The target is 5-formyltetrahydrofolate cyclo-ligase from Polyneoptera, and the sequence shown may be only one domain of it.

Target sequence: MCFILQVLQHPQYVQAKSVSVYLSLEKEIQTGELLEDIFKSGKTCFIPRVRAGSSEMEMIQLHSLDDYADLPVNKWNIKQPSDDNERISIFDTENLDLVLTPGLAFTRNGKRLGRGKGYYDRFLARCFRRYKKNPFTLGLAFKEQIVSDIPTTNTDIIIDQVLYTDN

Starting binder sequence: MELTFDVEIDGERREVTVKEFARLGDEIVFQFTVRVDGREYDIIVLVKEDDPSDVEILSARDEDGNEVEAEVEYRQ

Structure prediction before any mutation:
């Protein structure tokens, strides 16, 4: 079974009505087919944005594959809506069912090493304060990103599950 | 792989020799702690295998988990 099908058949994905998904870089599990299925299945999609000068990551609505295709690429080679493009934030909604997370490395029990400033850790902490039910967190990884341990602190998230593949 | 790094935190320098933690393609993760003035700092860096002088700090935190400013250099 190919890796994308494992994600699409995951009970938390199947049941989710609102999904946060990262827009993949070259060395990450590619999320393009996930975007296609999100819209085909009628789920509401939210994507990351970090505005210039901000230490906080937003999750803002992506409306369609056409909307995705029209997104600009910023100077860090990241596809996201421009800073002045107003969009519905996930926090303008009552719930978030699923967060698909990237990472540089993961442990099998849900520790995650990110590249930099703890954006996902702070985003999820805000979810815990905002929502009565926490979103399910699912890390997507290549097998090579699975390590035996990662040092964590009380401000780091432990994700609920990591799915990984050989390629 | 085992590399030696010079680490500077709060104007204090430390030398650390550490074995690789993980390999991610052509990049290698190192994780280590340093002690400065009785405090421990946990540091994670990413290094390119073919150019170890290109060091990226992924995490530098004190005992409470707060981010700190650190400088890390590969020592030839």
């Amino acid at each position: 079974m190919c890796f994308i099908l494992q994600v699409l058949q995951h009970p938390q994905y199947v049941q989710a009505k609102s999904v946060s998904v990262y827009l993949s870089l070259e060395k990450e599990i590619q999320t393009g087919e996930l975007l296609e299925d999100i819209f085909k299945s009628g789920k509401t999609c939210f994507i990351p944005r970090v505005r210039a000068g901000s230490s906080e990551m937003e999750m803002i609505q992506l409306h369609s594959l056409d909307d995705y295709a029209d997104l600009p690429v910023n100077k860090w080679n990241i596809k996201q809506p421009s800073d002045d493009n107003e969009r519905i934030s996930i926090f303008d909604t009552e719930n978030l069912d699923l967060v698909l997370t990237p990472g540089l490395a993961f442990t099998r029990n849900g520790k995650r090493l990110g590249r930099g400033k703890g954006y996902y850790d702070r985003f999820l902490a805000r979810c815990f304060r905002r929502y009565k039910k926490n979103p399910f967190t699912l890390g997507l990884a290549f097998k090579e990103q699975i390590v035996s341990d990662i040092p964590t602190t009380n401000t780091d998230i432990i994700i609920d599950q990591v799915l990984y593949t050989d390629n | 792989m085992e590399l030696t790094f010079d680490v500077e935190i709060d104007g204090e320098r430390r030398e650390v020799t550490v074995k690789e933690f993980a390999r991610l393609g052509d990049e290698i993760v190192f994780q280590f702690t340093v002690r400065v003035d009785g405090r421990e700092y946990d540091i994670i860096v990413l290094v390119k295998e073919d150019d170890p002088s290109d060091v990226e700090i992924l995490s530098a935190r004190d005992e409470d988990g707060n981010e700190v400013e650190a400088e890390v250099e590969y020592r030839q």

Every structure and every outcome below is computed, not measured: a model scores each predicted interface, and no binding has been tested in the laboratory.

**Mutant 1: I to L at position 44**

The first mutation is I to L at position 44, in the binder's strand 5. In the starting design, I44 rests against two nonpolar target residues, L113 and P151.

I to L at position 44 / the target: favorable, by prediction. The mutant becomes the incumbent.

L44 keeps L113 but loses P151. Elsewhere, the binder's L24 trades the target's L104 for K27, E28 and F142, while F21 gives up D149 and A22 gives up V147. Leucine and isoleucine are equal in size and both nonpolar, so the gain may owe more to the resettling around L24 than to position 44 itself. That is only an inference.

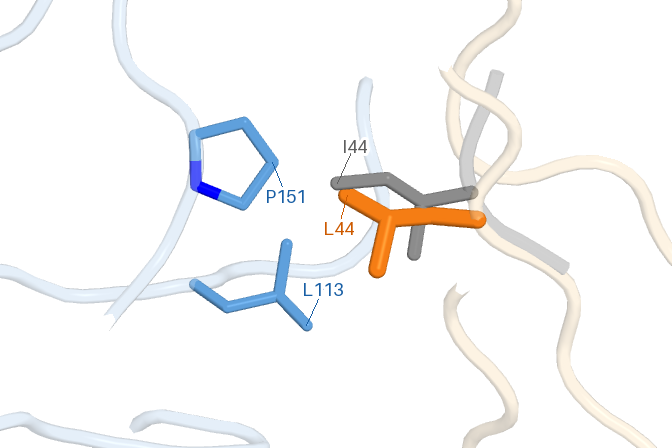
Close-up of I to L at position 44, with the old side chain in gray, the new one in orange, and the target's L113 and P151 in blue. Throughout, dashed lines are the polar contacts of just the one model drawn; the text follows the consensus of the predictions, so the two can differ.

**Mutant 2: E to R at position 27**

This mutation is E to R at position 27, in strand 4. The binder's E27 forms salt bridges with two positively charged target residues, K27 and R115, and also lies against K27.

Our model estimated that E to R at position 27 diminished binding. The incumbent stays.

R27 has no lasting contact with the target, and the whole binder shifts. L24 loses K27 and E28 and picks up A105; F21 exchanges V147 for D149 and P151. The likely reason is charge: arginine brings a positive group to a patch that is already positive.

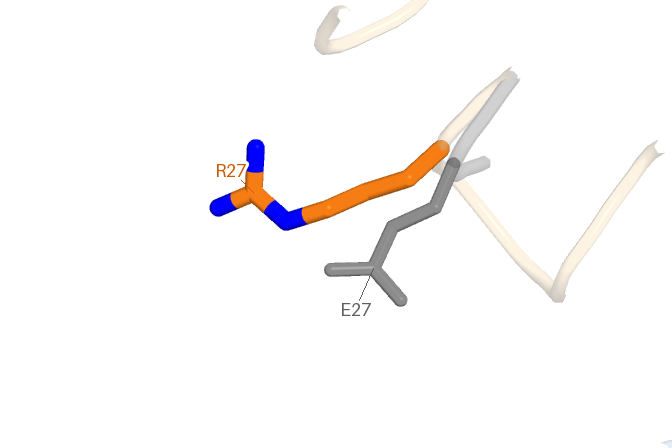
Close-up of E to R at position 27, with the old binder laid onto the new pose; no target residue is close enough to be drawn.

**Mutant 3: A to Q at position 22 and L to Y at position 24**

Two mutations come together in strand 3: A to Q at position 22 and L to Y at position 24. A22 makes only slight contact with the target's L104, A105, E144, Q145 and V147. L24 is more deeply engaged, lying against K27, E28, F142 and Q145.

The predicted binding outcome for the pair, with the incumbent as the point of comparison, is a large loss. The incumbent stays.

The model finds no placement it trusts, so there are no new contacts to read. Both new side chains are larger and more polar than the old ones, which may suit this closely fitted strand poorly. The pair cannot show which mutation does the harm.

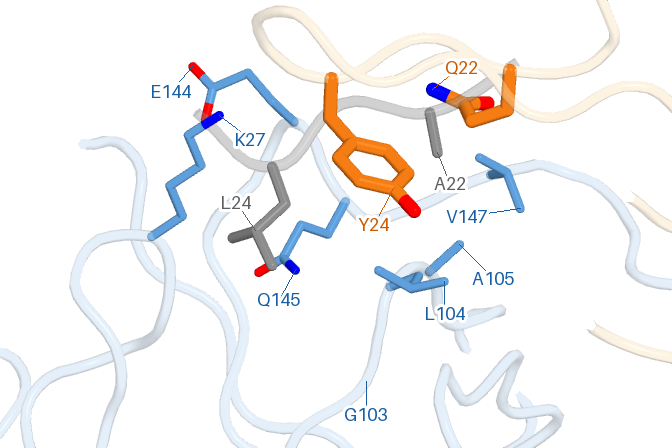
Close-up of L to Y at position 24 and A to Q at position 22, with the target's K27, G103, L104, A105, E144, Q145 and V147.

**Mutant 4: L to A at position 3**

The mutation is L to A at position 3, in strand 1. L3 has no lasting contact with the target.

L to A at position 3 / the target: favorable, by prediction. The mutant becomes the incumbent.

A3 does not touch the target either. Elsewhere, L44 regains P151, and R61 loses a salt bridge with the target's D156. These small changes do not clearly explain the gain.

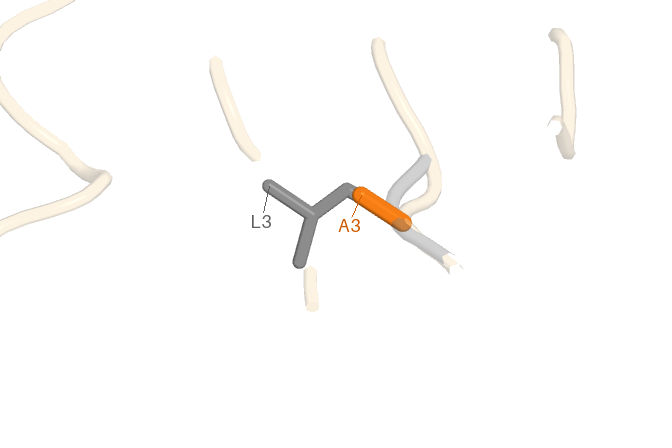
Close-up of L to A at position 3; no target residue is close enough to be drawn.

**Mutant 5: E to K at position 56**

The mutation is E to K at position 56, in strand 6. E56 sits at the edge of the interface, in slight contact with the target's R115.

Our model estimated that E to K at position 56 greatly diminished binding. The incumbent stays.

No reliable placement emerges, so the new contacts are unknown. Charge offers a plausible reason: glutamate is opposite in charge to R115, whereas lysine would repel it.

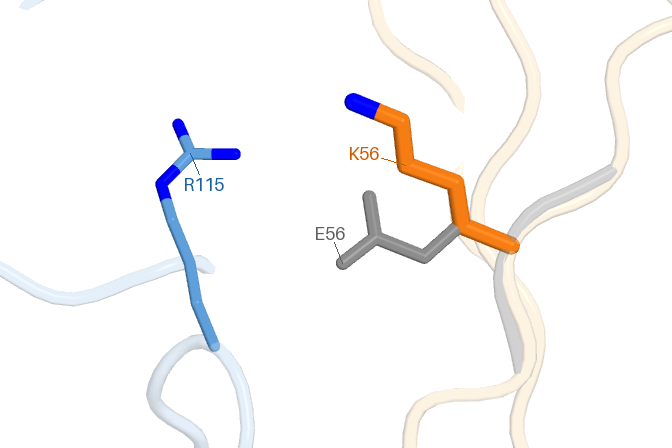
Close-up of E to K at position 56, with the mutant laid onto the earlier design's pose and the target's R115 drawn.

**Mutant 6: I to V at position 9 and F to M at position 21**

Two mutations come together: I to V at position 9, in strand 1, and F to M at position 21, in strand 3. I9 does not touch the target. F21 lies against V147 and I150, in a target loop.

The predicted binding outcome for the pair, with the incumbent as the point of comparison, is a gain. The mutant becomes the incumbent.

V9 remains out of contact, and M21 touches the same two residues as F21 did. Methionine is nonpolar, so it still suits these neighbors, but the unchanged contacts do not explain the gain. Nor can it be assigned to either mutation.

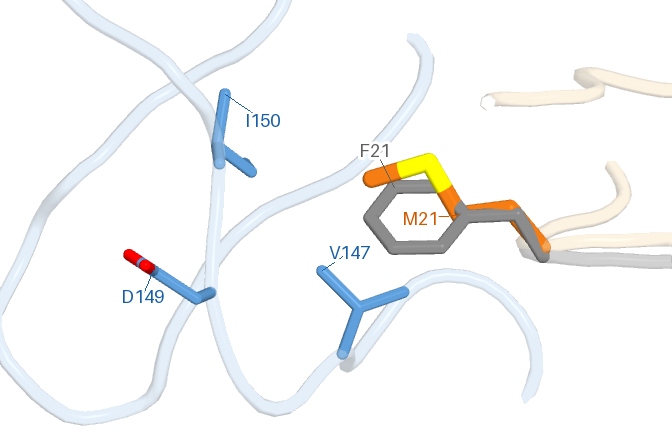
Close-up of F to M at position 21, with the target's V147, D149 and I150.

**Mutant 7: L to V at position 58 and Q to N at position 76**

This mutant combines L to V at position 58, in strand 6, with Q to N at position 76, in strand 7. L58 touches the target's L104 and R115; Q76 touches nothing on the target.

L to V at position 58 with Q to N at position 76 / the target: strongly unfavorable, by prediction. The incumbent stays.

V58 keeps R115 but loses L104, and N76 remains out of contact. Nearby, V29 loses both L104 and L113, and L24 loses E28. Valine is smaller than leucine and may fill the space near L104 less well, though the pair leaves the two effects unseparated.

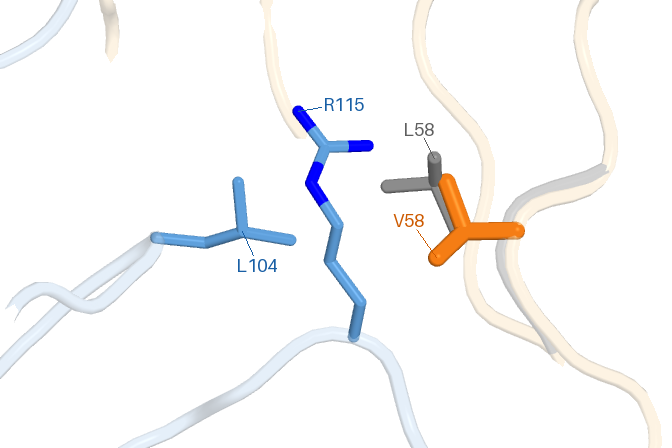
Close-up of L to V at position 58, with the old binder laid onto the new pose and the target's L104 and R115 drawn.

**Mutant 8: L to P at position 58**

The mutation is L to P at position 58. The incumbent's L58 again bridges the target's L104 and R115.

Our model estimated that L to P at position 58 greatly diminished binding. The incumbent stays.

The model cannot place this mutant with confidence. Proline is smaller than leucine and generally fits badly within a strand, so it may cost both contact and local structure.

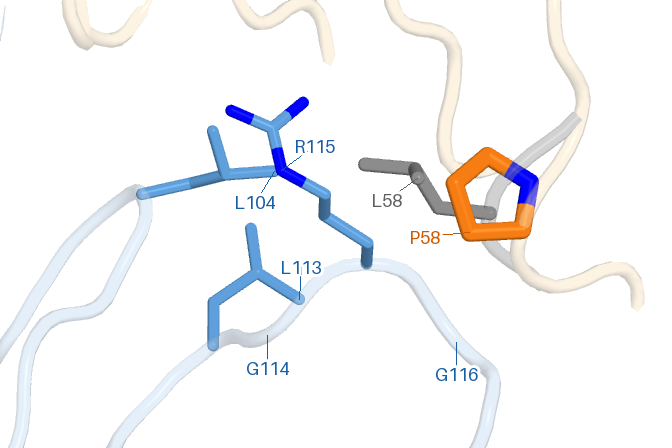
Close-up of L to P at position 58, with the mutant laid onto the earlier design's pose and the target's L104, L113, G114, R115 and G116 drawn.

**Mutant 9: Q to L at position 31**

The mutation is Q to L at position 31, in strand 4. Q31 lies against the target's P151.

The predicted binding outcome for Q to L at position 31, with the incumbent as the point of comparison, is a gain. The mutant becomes the incumbent.

L31 touches the same proline. The likely reason is polarity: a nonpolar side chain suits a nonpolar neighbor better than glutamine's polar amide does.

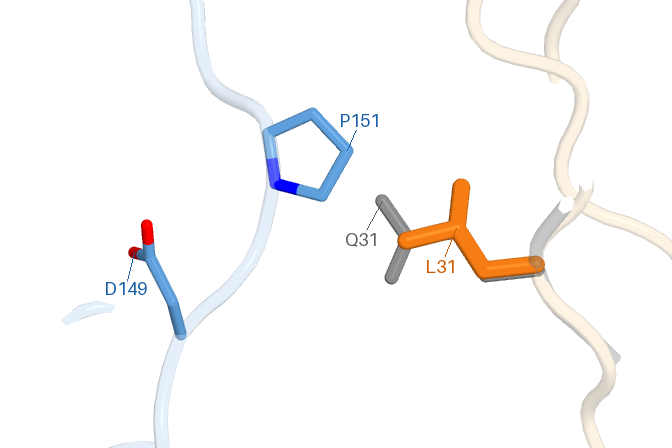
Close-up of Q to L at position 31, with the target's D149 and P151.

**Mutant 10: L to W at position 24**

The mutation is L to W at position 24, in strand 3. L24 nestles among the target's K27, E28, F142 and Q145.

L to W at position 24 / the target: strongly unfavorable, by prediction. The incumbent stays.

W24 keeps all four contacts, and its side chain adds a hydrogen bond to the backbone of K27. R61 also gains a salt bridge with D156. Yet R23 loses its backbone-to-backbone hydrogen bond with E144, V29 loses L104, and L44 loses L113. Tryptophan's bulk probably disturbs its neighbors at a cost greater than its own added contact.

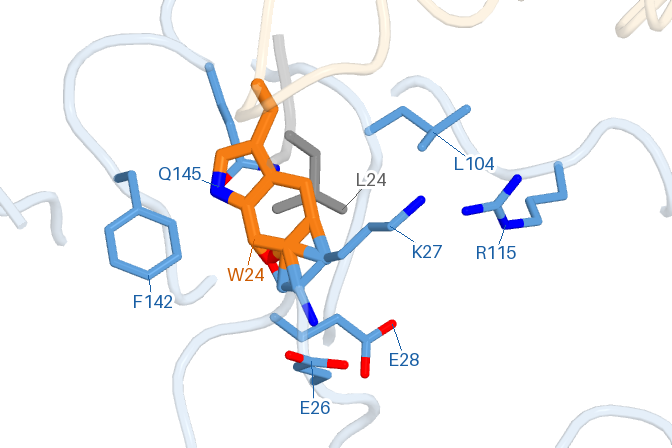
Close-up of L to W at position 24, with the target's E26, K27, E28, L104, R115, F142 and Q145.

**Mutant 11: V to I at position 29 and L to P at position 58**

Two mutations come together: V to I at position 29, in strand 4, and L to P at position 58, in strand 6. V29 touches the target's L104 and L113; L58 touches L104 and R115.

Our model estimated that the pair greatly diminished binding. The incumbent stays.

I29 keeps only L104, and P58 keeps only R115. L44 gains L104 and R115, and R61's side chain gains a hydrogen bond to the backbone of G116. Against that, M21 loses I150, L24 loses E28, and D42 loses P151. Proline at position 58 already fared badly alone in an earlier background, so it is a likely contributor, but this mutant does not separate the two.

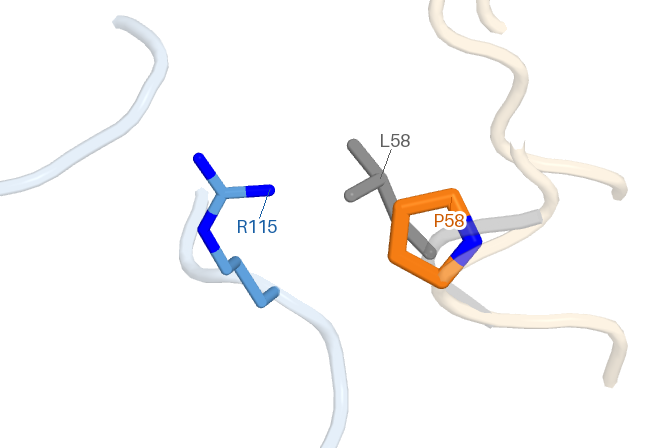
Close-up of L to P at position 58, with the old binder laid onto the new pose and the target's R115 drawn.

**Mutant 12: V to I at position 29**

The mutation is V to I at position 29, alone. V29 lies against the target's L104 and L113.

The predicted binding outcome for V to I at position 29, with the incumbent as the point of comparison, is a loss. The incumbent stays.

I29 keeps L104 but loses L113, while R23 gains contact with E144. Isoleucine is just as nonpolar but larger, so the extra bulk may fit poorly here.

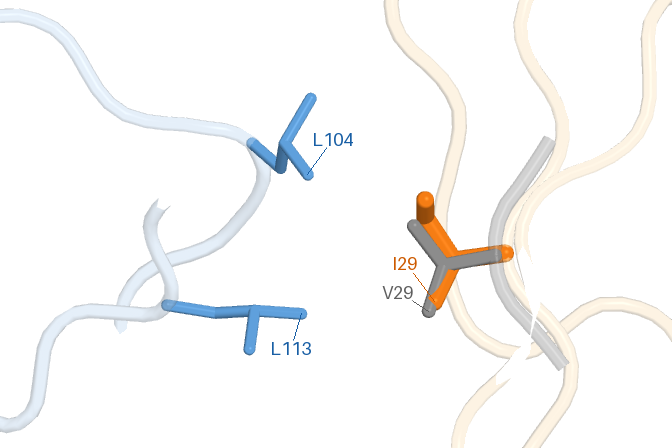
Close-up of V to I at position 29, with the target's L104 and L113.

**Mutant 13: E to R at position 15**

The mutation is E to R at position 15, in strand 2. E15 has no lasting contact with the target.

E to R at position 15 / the target: no real effect, by prediction. The incumbent stays.

R15 makes no lasting contact either. Even a full reversal of charge appears to matter little this far from the interface.

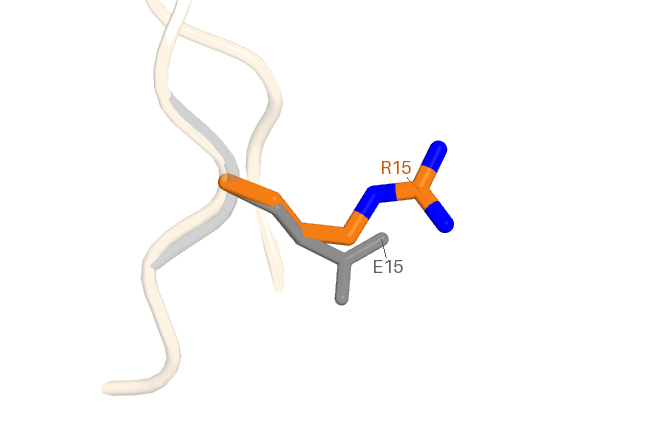
Close-up of E to R at position 15; no target residue is close enough to be drawn.

**Mutant 14: M to Y at position 21**

The mutation is M to Y at position 21, in strand 3. M21 lies against the target's V147 and I150.

Our model estimated that M to Y at position 21 diminished binding. The incumbent stays.

Y21 keeps V147 and loses I150, while its side chain gains a hydrogen bond to the backbone of D149. The new polar contact seems not to repay the lost nonpolar one.

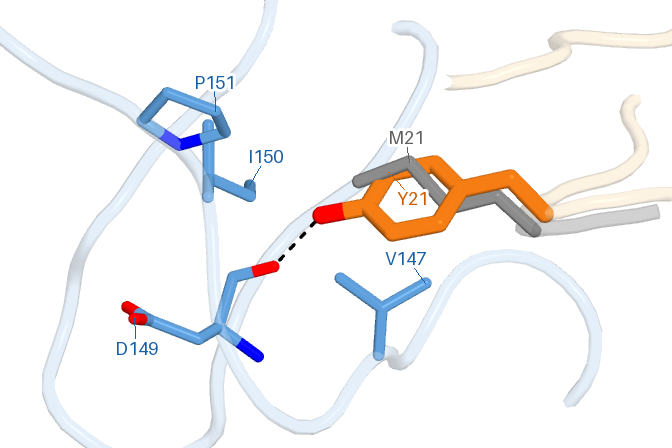
Close-up of M to Y at position 21, with the target's V147, D149, I150 and P151.

**Mutant 15: L to P at position 58, in the current incumbent**

The mutation is L to P at position 58, now alone in a background that carries L31. L58 touches the target's L104 and R115.

The predicted binding outcome for L to P at position 58, with the incumbent as the point of comparison, is a large loss. The incumbent stays.

P58 keeps R115 but loses L104. V29 loses L104 and L113, D42 loses P151, and the binder's K48 comes close to the target's K27, which has the same charge. L44 gains L104, and R61's side chain bonds to the backbone of G116. The smaller proline probably leaves the area around L104 poorly filled.

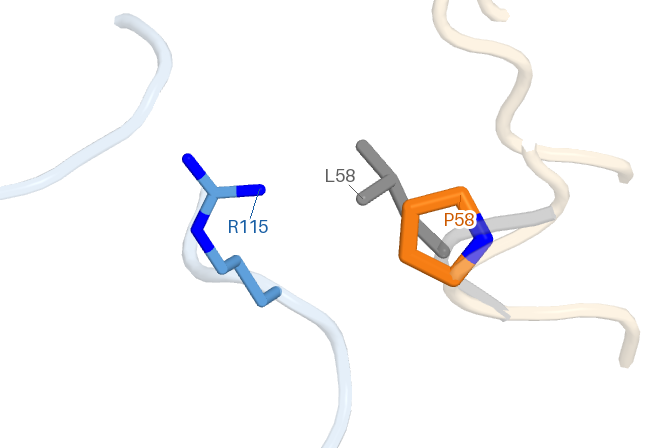
Close-up of L to P at position 58, with the old binder laid onto the new pose and the target's R115 drawn.

**The final design**

The best design is the incumbent set by mutant 9. It carries A3, V9, M21, L31 and L44, and is predicted to bind far better than the starting design.

Final binder sequence: MEATFDVEVDGERREVTVKEMARLGDEIVFLFTVRVDGREYDILVLVKEDDPSDVEILSARDEDGNEVEAEVEYRQ

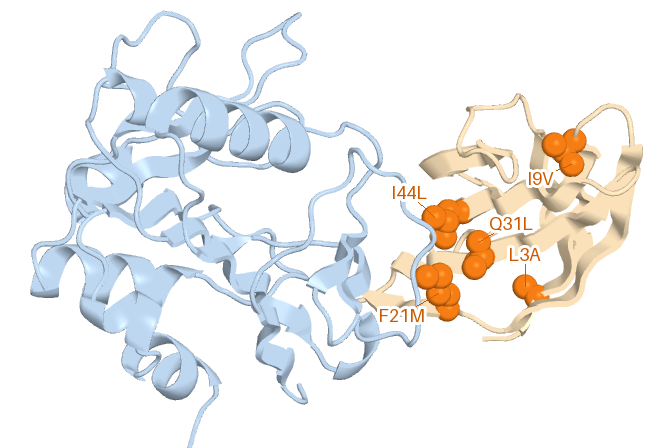
The whole final complex, with the target in pale blue, the binder in pale orange, and the side chains that differ from the start as orange spheres.

**What this target wants from a binder**

The predictions favor a nonpolar core with acidic residues beside it. Position 58 wants leucine, which reaches both L104 and R115: proline is predicted to be far worse whenever it is tried, and valine fares as badly, though only alongside a second mutation. Position 24 also wants leucine. Tryptophan costs a great deal there, and tyrosine fails in a pair. Position 29 favors valine over the larger isoleucine.

Around P151 and L113, leucine is favored at positions 31 and 44, although the contacts explain the first better than the second. Position 21 accepts methionine against V147 and I150, but its share of the paired gain is unknown; tyrosine is disfavored.

The target's K27 and R115 call for negative charge. Glutamate is favored at positions 27 and 56, and a positive side chain at either is predicted to hurt. D26, which also pairs with K27, is untested but fits the same pattern.

Away from the interface, effects are harder to foresee: position 3 gains from alanine without touching the target, while position 15 tolerates a reversal of charge. Above all, the predictions advise against adding bulk to the fitted core, proline at position 58, and positive charge facing K27 or R115.